# Shaping a nanobody to an acylphosphatase

How does a binder grip a flexible stretch of chain in which greasy and charged side chains lie close together? That is the problem on this acylphosphatase from unclassified Bdellovibrionales, where the site combines the C-terminal tail with nearby strands and loops. All structures and binding effects here are computed, and only experiments could confirm them.

Target sequence: MKTTQYLLVYGRVQGVGFRYFTRNSAIHLGVTGWVRNLHDGRVELVAHGLPEILIKFKELLRRGPASAKVSSIEVQVVVTEQSMKEFEIREDGEALCLKK

Starting nanobody: QVQLVESGGGLVQAGGSLRLSCGASGTDLRSFSMGWYRQASGKQRELVASITPEGLIIYADSVKGRFTISRDNAKNTVYLQMNSLKPEDTAVYYCKAVRRKGFQIETYWGQGTQVTVSS

Computed backbone of the complex, before any changes:
Amino acid sequence: MKTTQYLLVYGRVQGVGFRYFTRNSAIHLGVTGWVRNLHDGRVELVAHGLPEILIKFKELLRRGPASAKVSSIEVQVVVTEQSMKEFEIREDGEALCLKK
Amino acid sequence: QVQLVESGGGLVQAGGSLRLSCGASGTDLRSFSMGWYRQASGKQRELVASITPEGLIIYADSVKGRFTISRDNAKNTVYLQMNSLKPEDTAVYYCKAVRRKGFQIETYWGQGTQVTVSS
Repeated sequence: MKTTQYLLVYGRVQGVGFRYFTRNSAIHLGVTGWVRNLHDGRVELVAHGLPEILIKFKELLRRGPASAKVSSIEVQVVVTEQSMKEFEIREDGEALCLKK
Repeated sequence: QVQLVESGGGLVQAGGSLRLSCGASGTDLRSFSMGWYRQASGKQRELVASITPEGLIIYADSVKGRFTISRDNAKNTVYLQMNSLKPEDTAVYYCKAVRRKGFQIETYWGQGTQVTVSS
């Protein structure tokens, strides 16, 4: 059964090709969702796929592209009513207020 | 003036259902993340469920599969459908609206509605 995860990526992760790396990694693994930069310097993404695949996906994100330095990744399991068929890069924005 | 008003609370037997509503005046809820929180007597307020403008939803583990959060933007209202209620669900339930505006977080709370589940 596929699950959906909301991720916040901390570190030197903007301006280093991280969103492109994320989308390419997602396409390679068959993960759907989206990724974007946040105005506060973090990268925010939603990833949908099989749990074992999402584990592999997160390991790729922790390594990142050569120019990036990922310090931590926050993970939250979420639900969504919308089917996500692709993995897209979205416009920059402000972090979603899921728990606050 | 923004106001959130909860309704739909009451006394119900274990296994029963209730539907909570949170209506807003003074603002359009469309851009807010909406949440339901509960506080049992002597305990800290805890998140029950939240929904973002984009439709991402979180449930507390204790309510997964039993509660459903939804919103109706046309009615400026958020709902919590509570099924298979248990005595441990007894609490005051609060509606919360949150959005980020620049570097500030804009937050509103309702006054709460009591839910009591008898065995």

Numbering runs sequentially along each chain, not by an antibody scheme. Residues belong to the nanobody unless identified as the target's.

At the start, Ser33 in CDR1, Ser50 in CDR2, framework Tyr37 and Lys96 in CDR3 hydrogen-bond to the backbone of the target's tail. CDR2 also lies against target Val46, Gln76 and Val79. Each step mutates the best design so far and is compared with it.

## 1. Positions 32, 58 and 98

Tyrosines in place of Phe32 and Ile58, with glutamate in place of Val98, are predicted to diminish binding. Ile58 in CDR2 touches target Gln76, Leu98 and Lys99, whereas tyrosine keeps only Lys99. Glu98 in CDR3 still meets target Cys97, but brings charge to a nonpolar contact. Position 32 makes no lasting contact. Any of the three could be responsible, and none is kept.

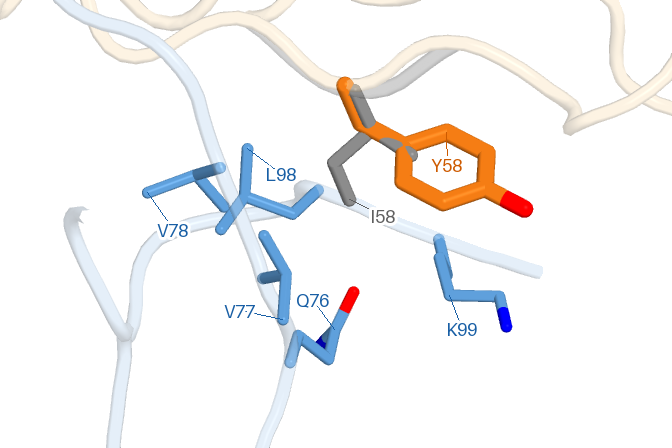
Tyrosine in place of Ile58 near target Gln76, Leu98 and Lys99, with the old side chain gray, the new one orange and target residues blue. Throughout, dashed lines are the polar contacts of just the one model drawn; some don't hold up in repeat predictions, and the text doesn't count them.

## 2. Positions 50 and 57

With threonine in place of Ser50 and proline in place of Ile57, predicted binding falls sharply, and no reliable complex emerges. Ser50 hydrogen-bonds to the backbone of target Leu98, and Ile57 pairs backbone to backbone with target Val79. Proline lacks an amide hydrogen and may break that pairing, while threonine's extra methyl could crowd the tail. Both are dropped.

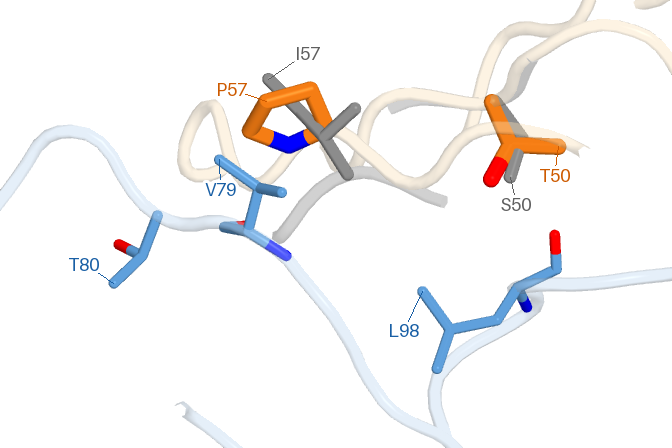
Proline in place of Ile57 and threonine in place of Ser50, overlaid on the earlier pose near target Val79 and Leu98.

## 3. Positions 57 and 99

Glutamate in place of Ile57 and tryptophan in place of Arg99 are predicted to diminish binding greatly. The placement becomes uncertain, so only the old contacts guide us. Ile57 rests on target Val79, a poor partner for a carboxylate, while Arg99 in CDR3 merely grazes target Cys97. The design stays unchanged.

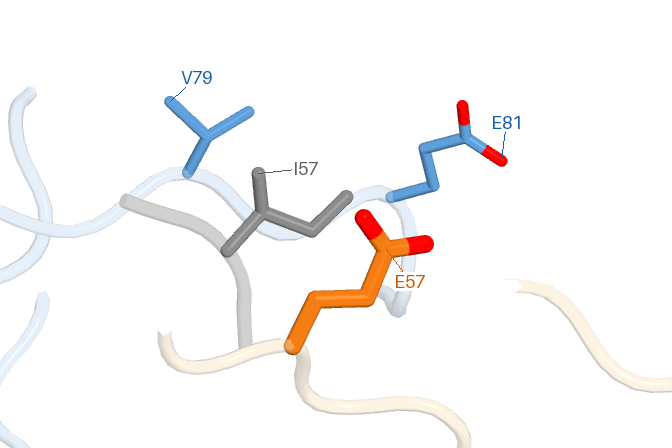
Glutamate in place of Ile57 beside target Val79 and Glu81.

## 4. Positions 99 and 101

Valine in place of Arg99 and arginine in place of Lys101, both in CDR3, are predicted to diminish binding. A faint touch on target Cys97 disappears, and position 101 has no stable contact in either form. These contacts hardly explain the loss, and the pair is discarded.

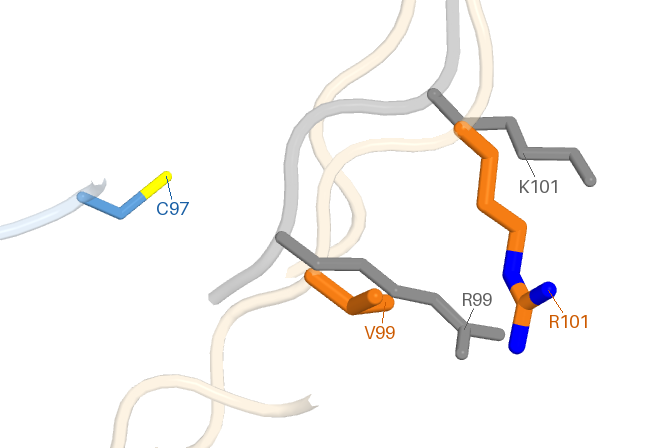
Valine in place of Arg99 and arginine in place of Lys101, with target Cys97.

## 5. Positions 31 and 33

Glycine in place of Ser31 and leucine in place of Ser33 bring a large predicted loss, with no dependable binding geometry. Ser31 has no regular partner, but Ser33 touches target Cys97 and hydrogen-bonds to its backbone. Leucine's side chain cannot make that bond, and glycine may loosen CDR1. Both serines stay.

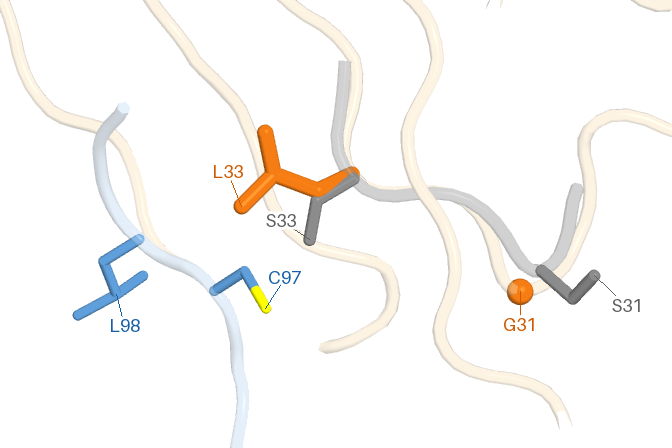
Leucine in place of Ser33 and glycine in place of Ser31, near target Cys97 and Leu98.

## 6. Positions 54 and 56

Arginine in place of Glu54 and valine in place of Leu56 are predicted to diminish binding severely, leaving the complex poorly defined. Both original CDR2 residues contact target Leu96, and Leu56 also reaches target Val46. Valine may be too short for this hydrophobic patch, and arginine could repel nearby target Arg36. Neither is retained.

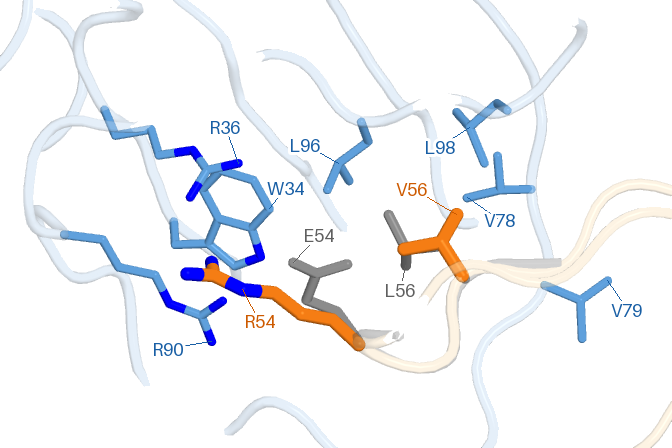
Valine in place of Leu56 and arginine in place of Glu54, overlaid on the earlier pose near target Arg36, Leu96 and Leu98.

## 7. Positions 52 and 57

Serine in place of Thr52 and methionine in place of Ile57 are predicted to boost binding. Thr52 touches target Leu98, and the smaller serine touches target Leu96 as well. Met57 preserves the backbone bond and packing with target Val79 and extends to target Thr80. Meanwhile, Glu54 gains a salt bridge with target Arg36, and Leu56 reaches target Leu98. Two unbranched side chains may let CDR2 settle more closely. Both carry forward.

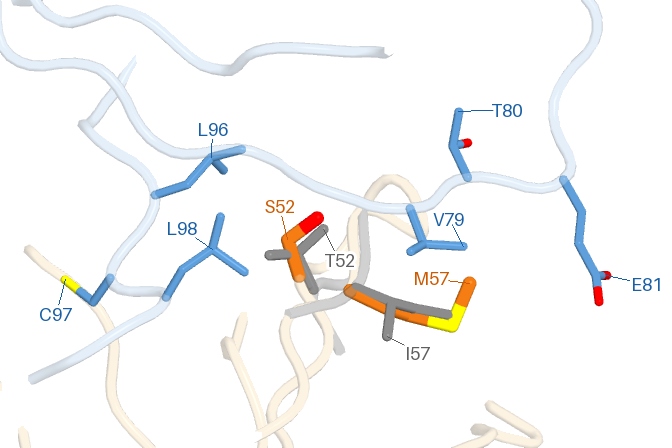
Methionine in place of Ile57 and serine in place of Thr52, with target Val79, Thr80, Leu96 and Leu98.

## 8. Positions 52 and 100

Proline in place of Ser52 and tyrosine in place of Arg100 are predicted to diminish binding substantially. Pro52 keeps both leucine contacts. In CDR3, Tyr100 removes a like-charge pairing with target Arg42 and lies against target Glu94, Ala95 and Cys97. However, Leu56 trades target Leu98 for Val78, and Met57 loses target Thr80. Proline may strain CDR2, though the contacts do not account for so large a drop. Both are rejected.

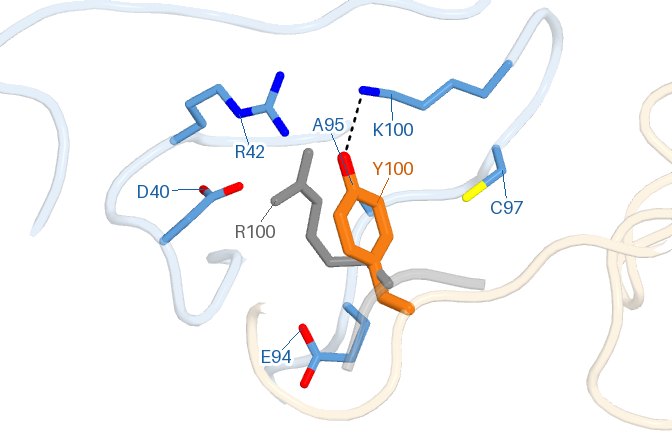
Tyrosine in place of Arg100 among target Asp40, Arg42, Glu94, Ala95 and Cys97.

## 9. Positions 52, 57 and 100

Asparagine in place of Ser52, phenylalanine in place of Met57 and glutamate in place of Arg100 lower predicted binding steeply. No trustworthy arrangement is found. Glutamate might suit target Arg42, but the acidic Asp40 and Glu94 of the target are also nearby. The bulkier CDR2 residues could disturb packing on target Leu96, Leu98 and Val79. All three are set aside.

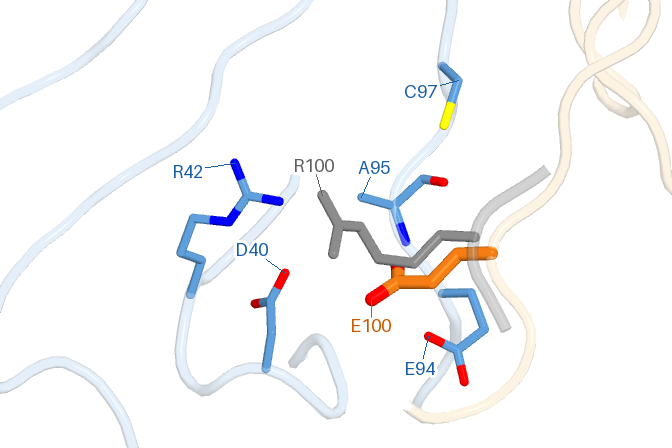
Glutamate in place of Arg100, overlaid on the earlier pose near target Asp40, Arg42 and Glu94.

## 10. Positions 58 and 105

Phenylalanine in place of Ile58 and threonine in place of Ile105 are predicted to boost binding. Phe58 keeps target Lys99, whose methylene chain can lie against a ring, but gives up target Gln76 and Leu98. Tyrosine did the same in step 1, so those losses alone probably do not explain that result. Position 105 in CDR3 stays clear of the target.

Elsewhere, Ser50, Leu56 and Arg100 gain packing on target Leu98, Thr80 and Cys97 respectively, while Ser52, Glu54 and Met57 each lose a contact. The source of the benefit is unclear, but both mutations join the best design so far.

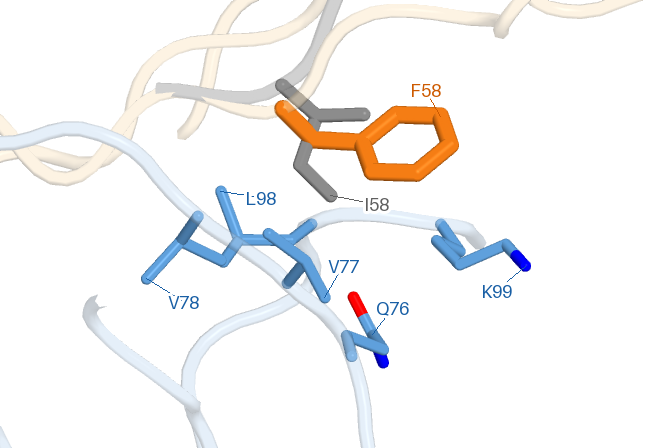
Phenylalanine in place of Ile58 near target Gln76, Leu98 and Lys99.

## 11. Positions 58 and 100

Aspartate in place of Phe58 and leucine in place of Arg100 are predicted to diminish binding drastically, with no convincing complex. Arg100 by now forms a salt bridge with target Asp40, which leucine cannot make. Aspartate complements the charge of target Lys99 but offers little of the ring's packing surface. Either loss may matter, and the originals remain.

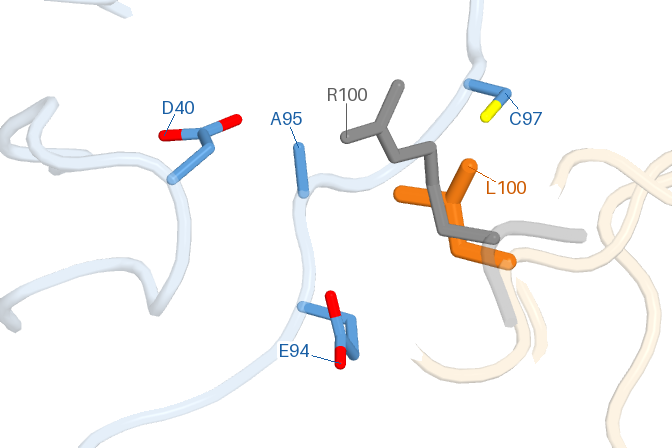
Leucine in place of Arg100, overlaid on the earlier pose near target Asp40 and Cys97.

## 12. Positions 33 and 50

Predicted binding declines with lysine in place of Ser33 and glycine in place of Ser50. Ser33 touches target Cys97, whereas lysine spans target Leu96 to Leu98 and hydrogen-bonds to the backbone of target Ala95. Glycine forfeits Ser50's bond and packing with target Leu98. The nanobody shifts: Tyr37's bond moves from target Lys100 to Lys99, and Leu56 loses target Val46. The new contacts apparently fail to compensate, and neither mutation stays.

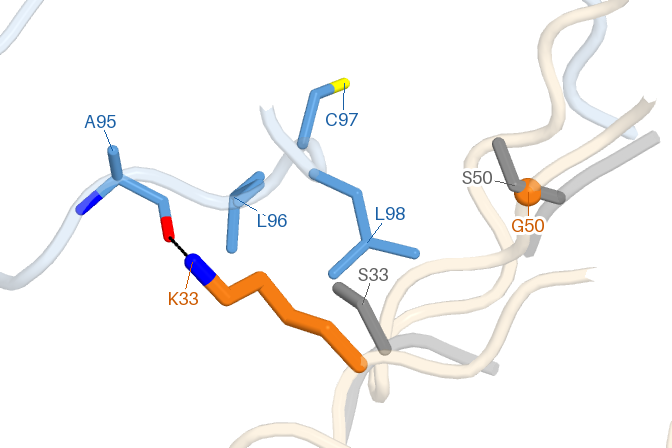
Lysine in place of Ser33 and glycine in place of Ser50, along target Ala95 to Leu98.

## 13. Positions 29, 98 and 101

Isoleucines in place of Leu29 and Val98, with histidine in place of Lys101, are predicted to boost binding. One carbon larger than valine, Ile98 keeps target Cys97 and also reaches target Lys100. His101 newly brushes target Glu94, while position 29 in CDR1 remains out of contact. Ser33 exchanges packing on target Cys97 for a hydrogen bond to the backbone of target Leu96. Fuller packing at 98 is a plausible contributor, though untested alone. All three are adopted.

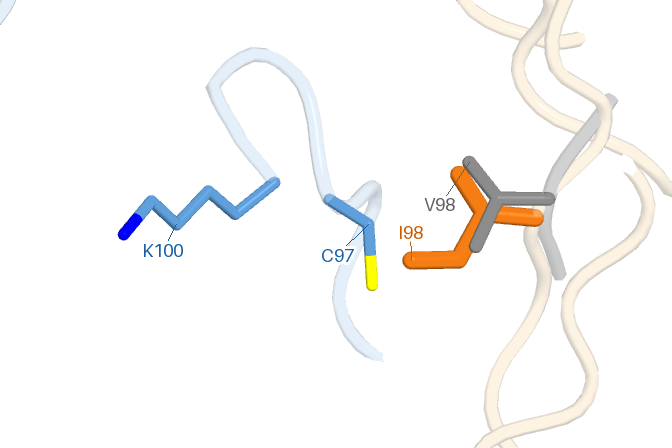
Isoleucine in place of Val98 beside target Cys97 and Lys100.

## 14. Positions 56 and 102

Arginine in place of Leu56 and leucine in place of Gly102 are predicted to diminish binding heavily, and the docking becomes unreliable. Leu56 now sits among target Tyr6, Val46, Val78 and Leu98, a costly place to bury a charge. Gly102 in CDR3 makes a backbone hydrogen bond to target Glu94 that an added side chain might disrupt. Neither mutation is kept.

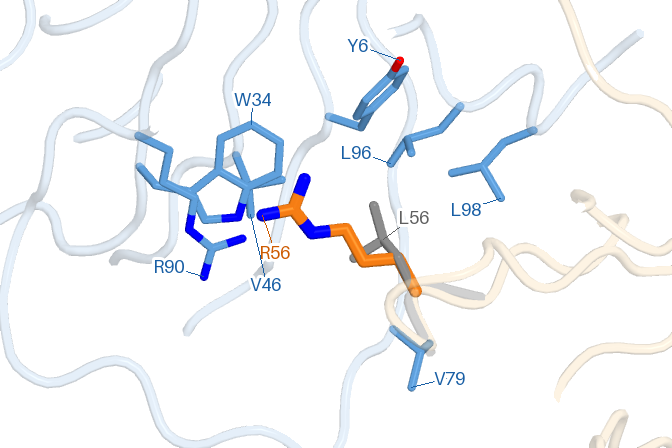
Arginine in place of Leu56, overlaid on the earlier pose near target Tyr6, Val46 and Leu98.

## 15. Positions 54 and 56

Aspartate in place of Glu54 and proline in place of Leu56 cause a large fall in predicted binding. Glu54 only skims the target, while Asp54 forms a salt bridge with target Arg36 and contacts target Leu96. Proline keeps target Val78 and adds Thr80 and Leu96, but abandons Tyr6, Val46 and Leu98. Vacating that hydrophobic cluster probably outweighs the salt bridge. Both are dropped.

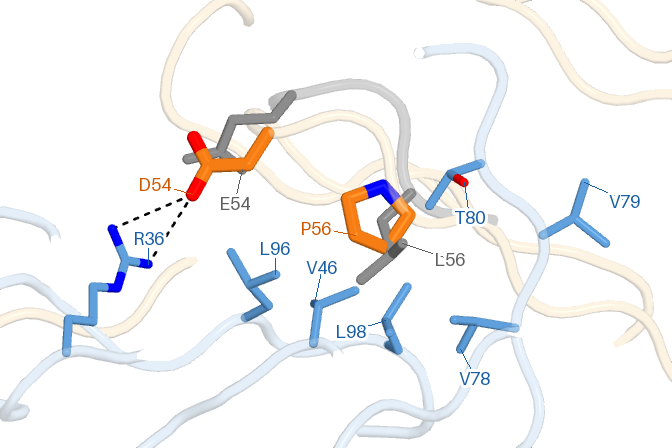
Proline in place of Leu56 and aspartate in place of Glu54, with target Arg36, Val46, Val78 and Leu98.

## 16. Positions 50, 51 and 101

Arginine in place of Ser50, glycine in place of Ile51 and tyrosine in place of His101 are predicted to diminish binding. Arg50 still touches target Leu98, but bonds to the backbone of target Cys97 and Lys100 instead. Gly51 loses a faint contact with target Leu98, and Tyr101, like histidine, grazes target Glu94. Despite gains elsewhere, Leu47 and Phe58 lose target Lys99 and Ile98 loses target Lys100, suggesting that arginine displaces the tail's end. None carries forward.

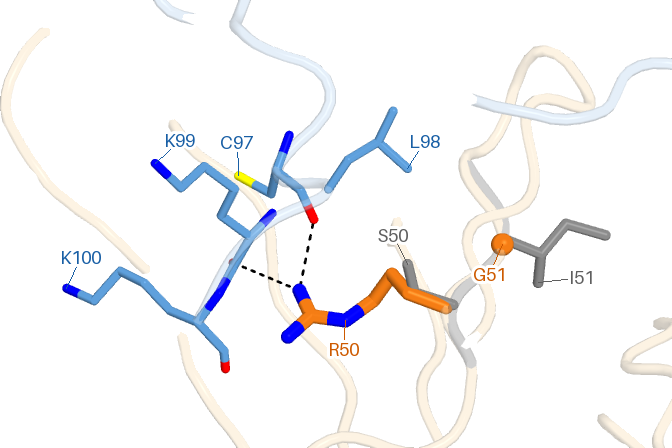
Arginine in place of Ser50 and glycine in place of Ile51, along target Cys97 to Lys100.

## 17. Positions 54, 55 and 96

Leucine in place of Glu54, asparagine in place of Gly55 and tyrosine in place of Lys96 leave predicted binding about the same. Leu54 replaces glancing contacts with packing on target Trp34 and Leu96, while position 55 stays peripheral. Tyr96 lies against target Lys100, which lysine scarcely touches, but Leu56 loses target Leu98. Gains and losses may cancel, and the mutations are not adopted.

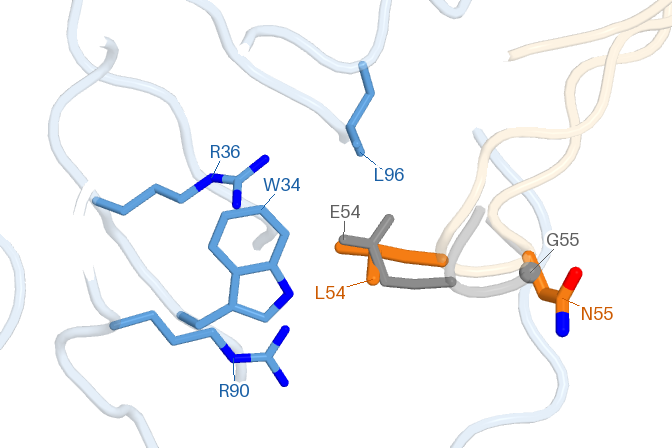
Leucine in place of Glu54 and asparagine in place of Gly55, near target Trp34, Arg36 and Leu96.

## What this target asks of a binder

The best design overall comes from step 13 and carries Ile29, Ser52, Met57, Phe58, Ile98, His101 and Thr105. Its interface is modelled with confidence, and it is predicted to bind far better than the starting nanobody.

Final nanobody: QVQLVESGGGLVQAGGSLRLSCGASGTDIRSFSMGWYRQASGKQRELVASISPEGLMFYADSVKGRFTISRDNAKNTVYLQMNSLKPEDTAVYYCKAIRRHGFQTETYWGQGTQVTVSS

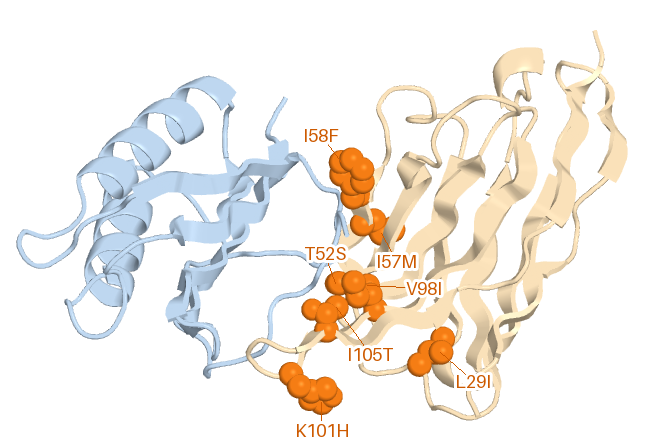
The final complex, with the target pale blue, the nanobody pale orange and side chains that differ from the start as orange spheres.

The predictions favor small polar side chains along the target's tail: Ser33 and Ser50 bond to the backbone of target Leu96 and Leu98, and Ser52 fits against target Leu96. They favor nonpolar residues around these, with Leu56 in the target's Tyr6, Val46, Val78 and Leu98 cluster, Met57 and Tyr59 on target Val79, Leu47 and Phe58 on target Lys99, and Ile98 against target Cys97 and Lys100. In CDR3, Arg100 pairs with target Asp40 despite nearby Arg42, Phe103 rests on the same aspartate, and Gly102's backbone bonds to target Glu94. Position 54 appears more tolerant.

Because mutations always come in groups, the warnings are inferences. The predictions argue against proline at 52, 56 or 57, charge at 56 to 58, bulk at 33 or 50, and replacing Leu56 or Arg100. They favor keeping the backbone bonds and the hydrophobic cluster intact over adding contacts at their expense.